Target, a coat protein from Leviviricetes (the sequence may be one domain of it): MSLADPAVLDFNGTPKSLIRVRQDNYSSEYVKVETNQEFRLNVRNTSYQDKKRGGRVVNRHNIELIQTIYPIAPALTNTVRKVYVVLENDQGDTLADPVITGTALLNFLSGSSGANLTKTLNYES
Starting binder, an 83-residue minibinder: SKAFMERHLQYRRRSEAVLSTIKDEKLRKAFFIQMIAEANKGLAKQAGVSEEIVQRVKDGDYEAALEAGAKLSKLLDDFEASQ

This is the structural model for those sequences.
Amino acid sequence: MSLADPAVLDFNGTPKSLIRVRQDNYSSEYVKVETNQEFRLNVRNTSYQDKKRGGRVVNRHNIELIQTIYPIAPALTNTVRKVYVVLENDQGDTLADPVITGTALLNFLSGSSGANLTKTLNYES
Amino acid sequence: SKAFMERHLQYRRRSEAVLSTIKDEKLRKAFFIQMIAEANKGLAKQAGVSEEIVQRVKDGDYEAALEAGAKLSKLLDDFEASQ
């Protein structure tokens, strides 16, 4: 069970190919190292029981992208940008339906050249 | 330039750190090939890596990556020794 390898992410017209470096049953990591930065994509799939709904099993899916930009002297620390999506779906639900819900949110965030991401970064809500 | 070569020394160091964490042999080889492909972008010409070898590395040829890697390592080692 894995995403595409390489995981190709487009950074404003520049594709970055993150290659899989770790895979276990429920998680994976993809990495691209460059001279000035690195990218990591972490995928984690877990589950828990929701006590508020009689112990119903909820599946939790976390897909996290981390961009780390190495310092240029005199700076001493990395610049880090982290973005992740968590999709939770009840066990036994028809998977096509949670995909619709997830797609609606992601399109809202990425649409119009990321206008709603920009607004969020400017503390607009 | 000196800054350019220093960035590539750091790139090698960071890439080798990642490589050392990869337990699966197929994944290690794939990462090594990617590591060399990236280094070739900046250093292939200076290291004497032929365009044919550069293309074979892009195509996932592990033996080509070993050959390019040896030349890239020599270039970086020579630079480091000159400092």
């Amino acid at each position: 069970m894995s995403l595409a390898d390489p995981a190709v992410l487009d950074f404003n017209g520049t594709p970055k190919s993150l290659i899989r470096v770790r895979q276990d049953n429920y998680s994976s990591e993809y990495v691209k190292v460059e001279t000035n930065q690195e990218f990591r994509l972490n995928v984690r799939n877990t589950s828990y029981q929701d006590k508020k709904r009689g112990g119903r099993v909820v599946n939790r899916h976390n897909i996290e992208l981390i961009q780390t930009i190495y310092p240029i002297a005199p700076a001493l620390t990395n610049t880090v940008r982290k973005v992740y999506v968590v999709l939770e779906n009840d066990q036994g639900d028809t998977l096509a339906d949670p995909v619709i819900t997830g797609t609606a949110l992601l399109n809202f965030l990425s649409g119009s050249s990321g206008a709603n991401l920009t607004k969020t970064l400017n503390y607009e809500s | 330039s000196k800054a350019f070569m220093e960035r590539h020394l750091q790139y090698r160091r960071r890439s080798e750190a990642v490589l050392s964490t990869i337990k699966d042999e197929k994944l290690r080889k794939a990462f090594f090939i990617q590591m060399i492909a990236e280094a070739n972008k900046g250093l292939a010409k200076q290291a004497g890596v032929s365009e044919e070898i550069v293309q074979r590395v892009k195509d996932g040829d592990y033996e080509a990556a070993l050959e390019a890697g040896a030349k890239l390592s020599k270039l970086l080692d020579d630079f480091e020794a000159s400092q």

The target belongs to the small RNA bacteriophages, whose coat proteins assemble into the shell around the viral genome. The site is mostly a face of β-strands. I19, V21, V31 and V33 of the target give it a greasy centre, while S17, R20, K32, E38 and R40 add polar and charged groups on the strands. The loop residues D5, E34, T35 and Y70 complete it. The binder approaches with its first two helices and the loop between them. Y11, R14 and V18 lie on helix 1, I22 lies in the loop, and L27, F31, Q34 and E38 lie on helix 2. Every structure and every outcome described here is computed by a prediction model, and none has been tested at the bench.

The first mutant carries Q34→H. In the starting design, Q34 on helix 2 hydrogen-bonds to the backbone of target S17 and rests against target I19 and K32. The mutant is a poorer predicted binder than the parent sequence, which stays unchanged. H34 keeps only the contact with I19, and both the hydrogen bond and the K32 contact disappear. Elsewhere, the binder's F31 loses V31 and its E38 loses its packing against E34. The likely reason is the lost hydrogen bond, since a strand edge offers polar backbone groups that glutamine's amide suits well.

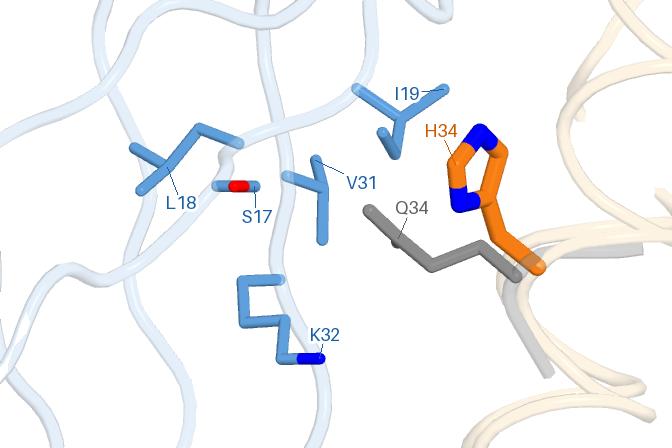
Close-up of Q34→H, with the old side chain in gray, the new one in orange and target residues S17, L18, I19, V31 and K32 in blue. Each close-up shows one of several predicted models, with close polar atoms joined by dashes; the description keeps to bonds found in a majority of the models.

The next substitution, F31→Y, falls in the middle of helix 2, where the phenylalanine sits against target V21 and V31. The mutant is about as good a predicted binder as the parent sequence and does not replace it. Y31 still lies on the greasy patch, now touching I19 and V21 instead of V21 and V31. Tyrosine keeps the aromatic ring and adds a hydroxyl, so a near-neutral result probably reflects how much of the nonpolar surface survives.

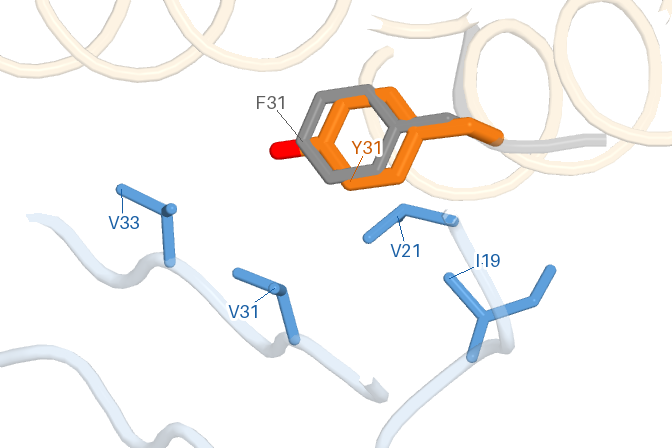
Close-up of F31→Y with target residues I19, V21, V31 and V33.

R7→Y changes a residue near the start of helix 1, at the margin of the site, where the arginine only grazes target T35. This mutant is a poorer predicted binder, and the parent sequence stands. Y7 does settle against T35, so the local contact grows. At the same time, the binder's F31 loses V31 and its E38 no longer contacts E34. The new contact at the rim presumably does not repay those losses closer to the centre, though the contacts alone cannot prove it.

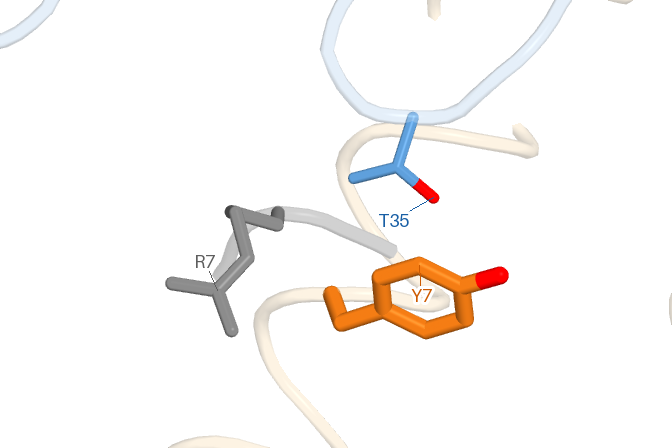
Close-up of R7→Y with target residue T35.

In E38→Q, the substitution replaces an acid towards the end of helix 2. The binder's E38 forms a salt bridge with target K32 and also leans on target E34, whose like charge is close by. Removing the charge makes a poorer predicted binder, so the glutamate remains. Q38 makes only slight contact with K32. Q10 gains a hydrogen bond to the backbone of T35, but F31 loses V31 and Q34 loses its hydrogen bond to S17. A neutral amide cannot form a salt bridge with a lysine, which is the simplest explanation for the decline.

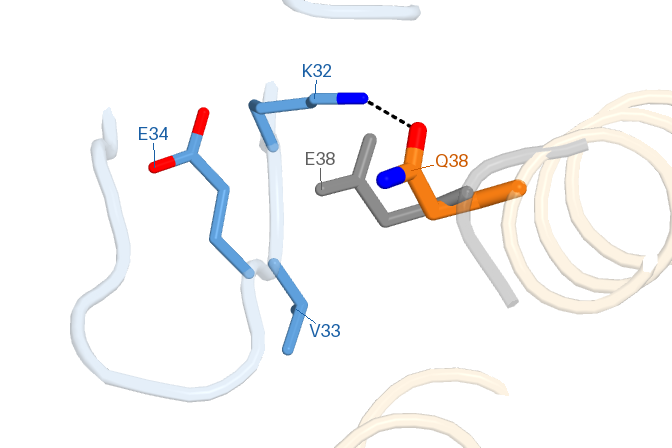
Close-up of E38→Q with target residues K32, V33 and E34.

F31→N puts a small polar amide where the phenylalanine covers target V21 and V31. The outcome is a far poorer predicted binder, and the parent sequence is kept. The model no longer places the mutant on the target with any confidence, so there are no contacts to interpret. The inference is that this greasy patch needs a nonpolar partner, which asparagine is not.

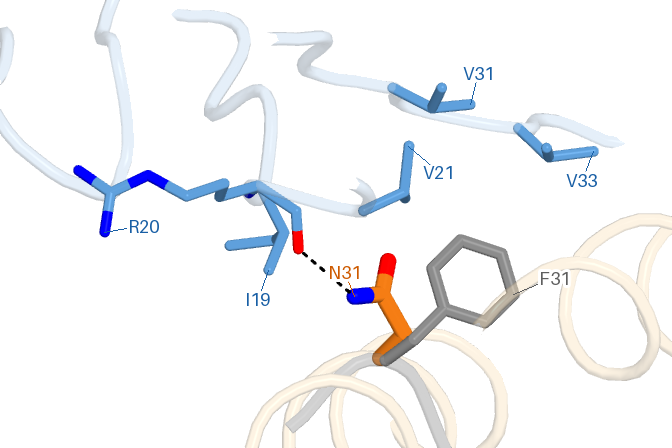
Close-up of F31→N with target residues I19, R20, V21, V31 and V33.

F31→A keeps the position nonpolar but removes the ring that touches V21 and V31. The mutant is a poorer predicted binder, with a plain rather than a large loss, and the phenylalanine stays. A31 has only a faint contact with I19. Alanine is probably too small to cover the patch, even though its polarity is suitable.

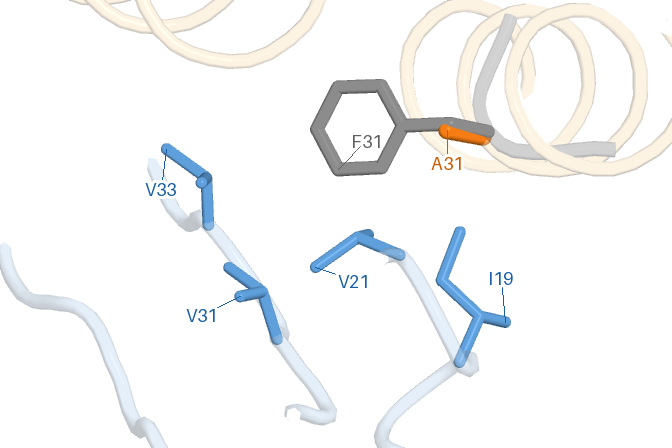
Close-up of F31→A with target residues I19, V21, V31 and V33.

Y11→H is a substitution on helix 1, where the tyrosine lies across target V33, E34 and T35. The mutant is a better predicted binder and becomes the new parent sequence, so H11 is carried forward. H11 keeps all three contacts and adds a hydrogen bond to the backbone of V33. Histidine is smaller than tyrosine but still aromatic and polar, so it can plausibly cover the same residues while also satisfying a strand backbone group.

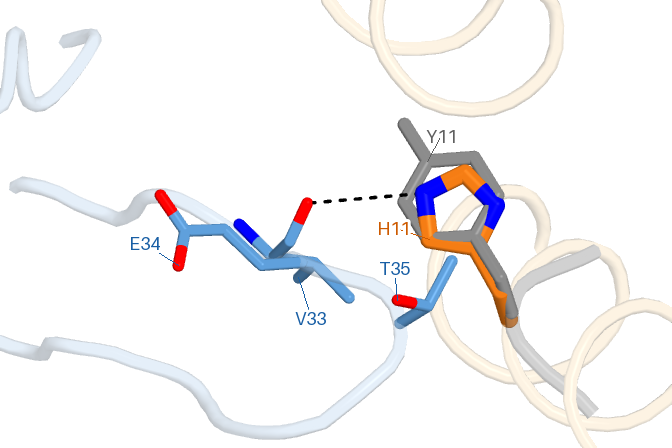
Close-up of Y11→H with target residues V33, E34 and T35.

E38→A is made in the parent that carries H11. There the binder's E38 rests on target E34 and hydrogen-bonds to the backbone of T35, and the salt bridge with K32 is not seen. The mutant is a far poorer predicted binder, and E38 is retained. A38 has no lasting contact with the target. R7 moves onto T35, but Q34 loses its hydrogen bond to S17. Alanine has neither the length nor the polar group to replace what the glutamate does, which probably outweighs any relief from removing a negative charge near E34.

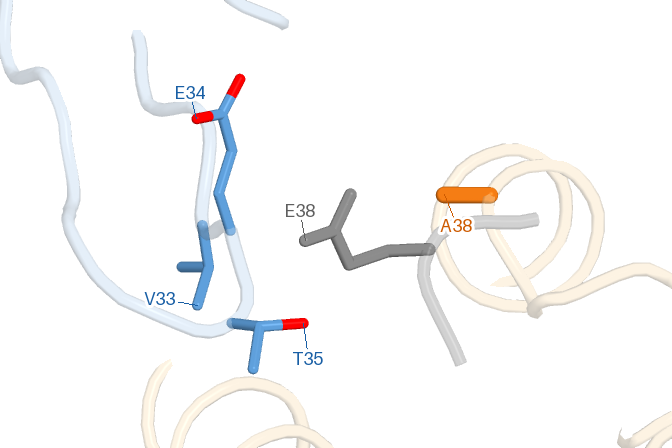
Close-up of E38→A with target residues V33, E34 and T35.

With R14→Q, the change is on helix 1, where the arginine lies against the ring of target Y70. The substitution yields a far poorer predicted binder, and the parent sequence keeps its arginine. Q14 still touches Y70, so the listed contacts do not explain so large a drop. What has clearly gone is a positive charge and some side-chain length, and either may matter here.

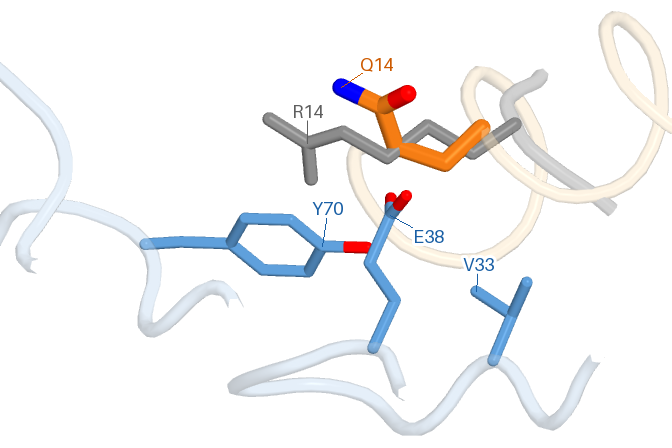
Close-up of R14→Q with target residues V33, E38 and Y70.

V18→I adds one carbon to a helix 1 side chain that sits against target V31. As a predicted binder the mutant is level with the parent sequence, which is not replaced. I18 spreads light contact over V21, V31, V33 and R40 in place of one firmer contact with V31. Both residues are branched and nonpolar, so a similar result is unsurprising.

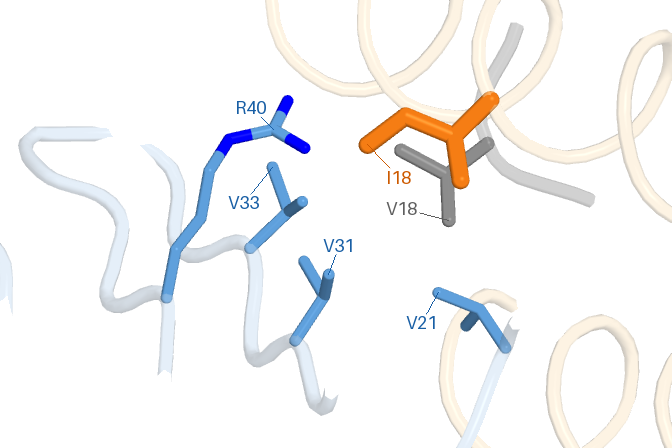
Close-up of V18→I with target residues V21, V31, V33 and R40.

E38→D keeps the acid but shortens it. In the parent sequence, the glutamate touches target E34 and hydrogen-bonds to the backbone of T35. The mutant is a far poorer predicted binder, so E38 stays. D38 forms a salt bridge with K32, yet its contacts with E34 and T35 are gone. R7 again moves onto T35, and Q34 again loses S17. Negative charge alone therefore seems insufficient, and the shorter side chain probably cannot do the glutamate's whole job.

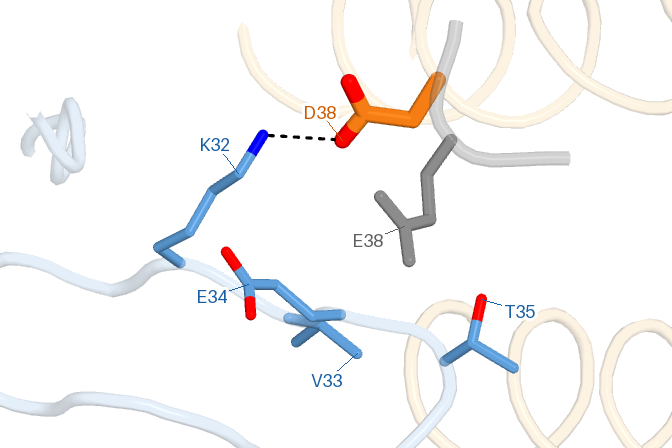
Close-up of E38→D with target residues K32, V33, E34 and T35.

F31→N is tried again, now beside H11, where the phenylalanine covers I19, V21 and V31 of the target. Once more the mutant is a far poorer predicted binder, and F31 remains. This time the model does show contacts: N31 touches I19 and hydrogen-bonds to the backbone of R20, while V18 loses V31. The likely reading is that one polar contact does not make up for the nonpolar surface lost over the valines.

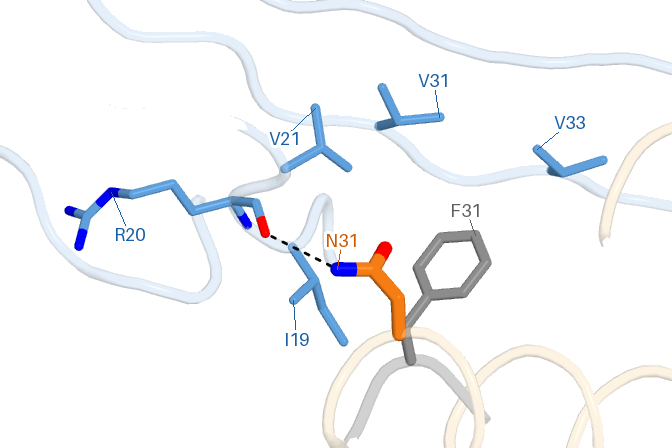
Close-up of F31→N, made beside H11, with target residues I19, R20, V21, V31 and V33.

L27→N lies near the start of helix 2. In the parent sequence, the leucine has only light contact with target D5, I19 and R20. The mutant is a better predicted binder and becomes the parent sequence, which now carries H11 and N27. N27 hydrogen-bonds to D5 and to the backbone of R20, and it sits against I19. Leucine can form no side-chain hydrogen bonds, so a small amide probably suits this more polar edge better.

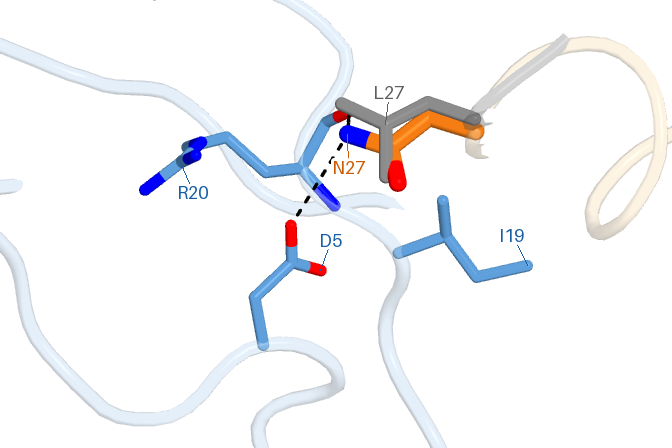
Close-up of L27→N with target residues D5, I19 and R20.

A30→L enlarges a helix 2 residue that only brushes target I19. The result is a predicted binder roughly equal to the parent sequence, and alanine stays. L30 also does no more than brush I19. The extra bulk apparently finds no new surface to cover, which fits the lack of change.

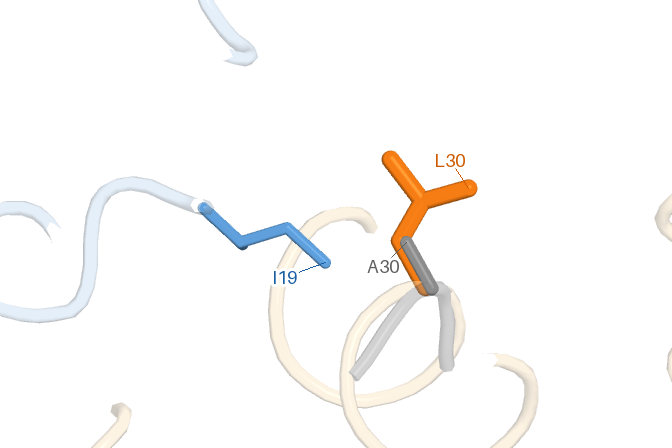
Close-up of A30→L with target residue I19.

E38→H replaces the glutamate when it is making its fullest set of contacts: it lies against target E34 and T35 and hydrogen-bonds to both the backbone and the side chain of T35. The mutant is a far poorer predicted binder, and the parent sequence is unchanged. H38 keeps E34 and the hydrogen bond to the T35 backbone, but loses the one to the T35 side chain. The size of the drop is more than that single loss readily explains. Loss of the acid is a plausible contributor.

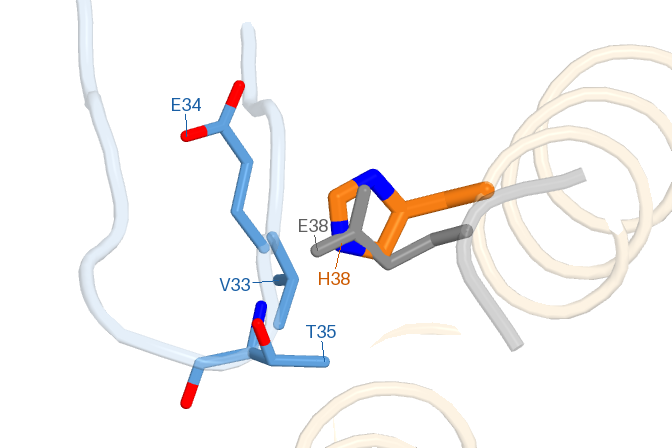
Close-up of E38→H with target residues V33, E34 and T35.

Q34→H returns in the parent carrying H11 and N27, where the glutamine still hydrogen-bonds to the backbone of S17 and touches I19. The mutant is a poorer predicted binder, and Q34 is kept. H34 again holds I19 but not the hydrogen bond, and V18 loses its contact with V21. The same loss in two different parents strengthens the inference that the bond to S17 matters.

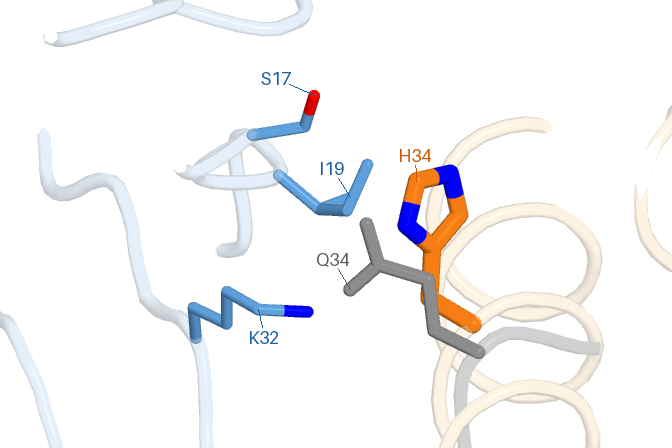
Close-up of Q34→H, made beside H11 and N27, with target residues S17, I19 and K32.

The best design overall carries Y11→H and L27→N, and it is a far better predicted binder than the starting design.

Final binder: SKAFMERHLQHRRRSEAVLSTIKDEKNRKAFFIQMIAEANKGLAKQAGVSEEIVQRVKDGDYEAALEAGAKLSKLLDDFEASQ

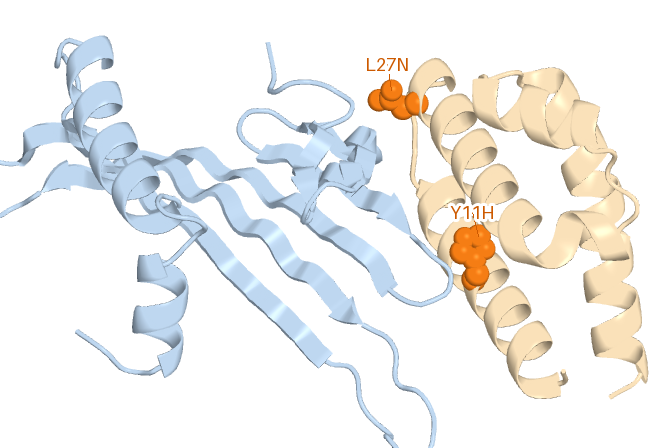
The whole final complex, with the target in pale blue, the binder in pale orange and the side chains that differ from the start as orange spheres.

The predictions favor a binder that matches a greasy strand centre with nonpolar side chains and its edges with well-placed polar ones. At position 31, facing I19, V21 and V31, the need is for a large aromatic residue: phenylalanine and tyrosine are about equal, alanine is too small, and asparagine fails in both parents. Position 18 accepts valine or isoleucine against V21 and V31.

Around this centre, polar side chains do more specific work. Q34 is favored for its hydrogen bond to the S17 backbone, which histidine loses both times. N27 suits D5 and the R20 backbone better than leucine does. H11 is preferred to tyrosine beside V33, E34 and T35, although its hydrogen bond to V33 is absent from the final model, so that explanation remains tentative.

The two charged positions deserve the most caution. E38 of the binder outperforms glutamine, alanine, aspartate and histidine, despite sitting near the target's own E34. Both its acid group and its length appear to count, chiefly through T35 and sometimes K32. R14 beside Y70 is strongly preferred to glutamine, for reasons the contacts leave open. At the margins, filling space brings little: a larger residue at position 30 changes nothing, and tyrosine at position 7 gains T35 but still scores as a loss. What to avoid, then, is a polar or undersized residue over the valines, a shortened or neutralized E38, and new contact at the rim that comes at the centre's expense.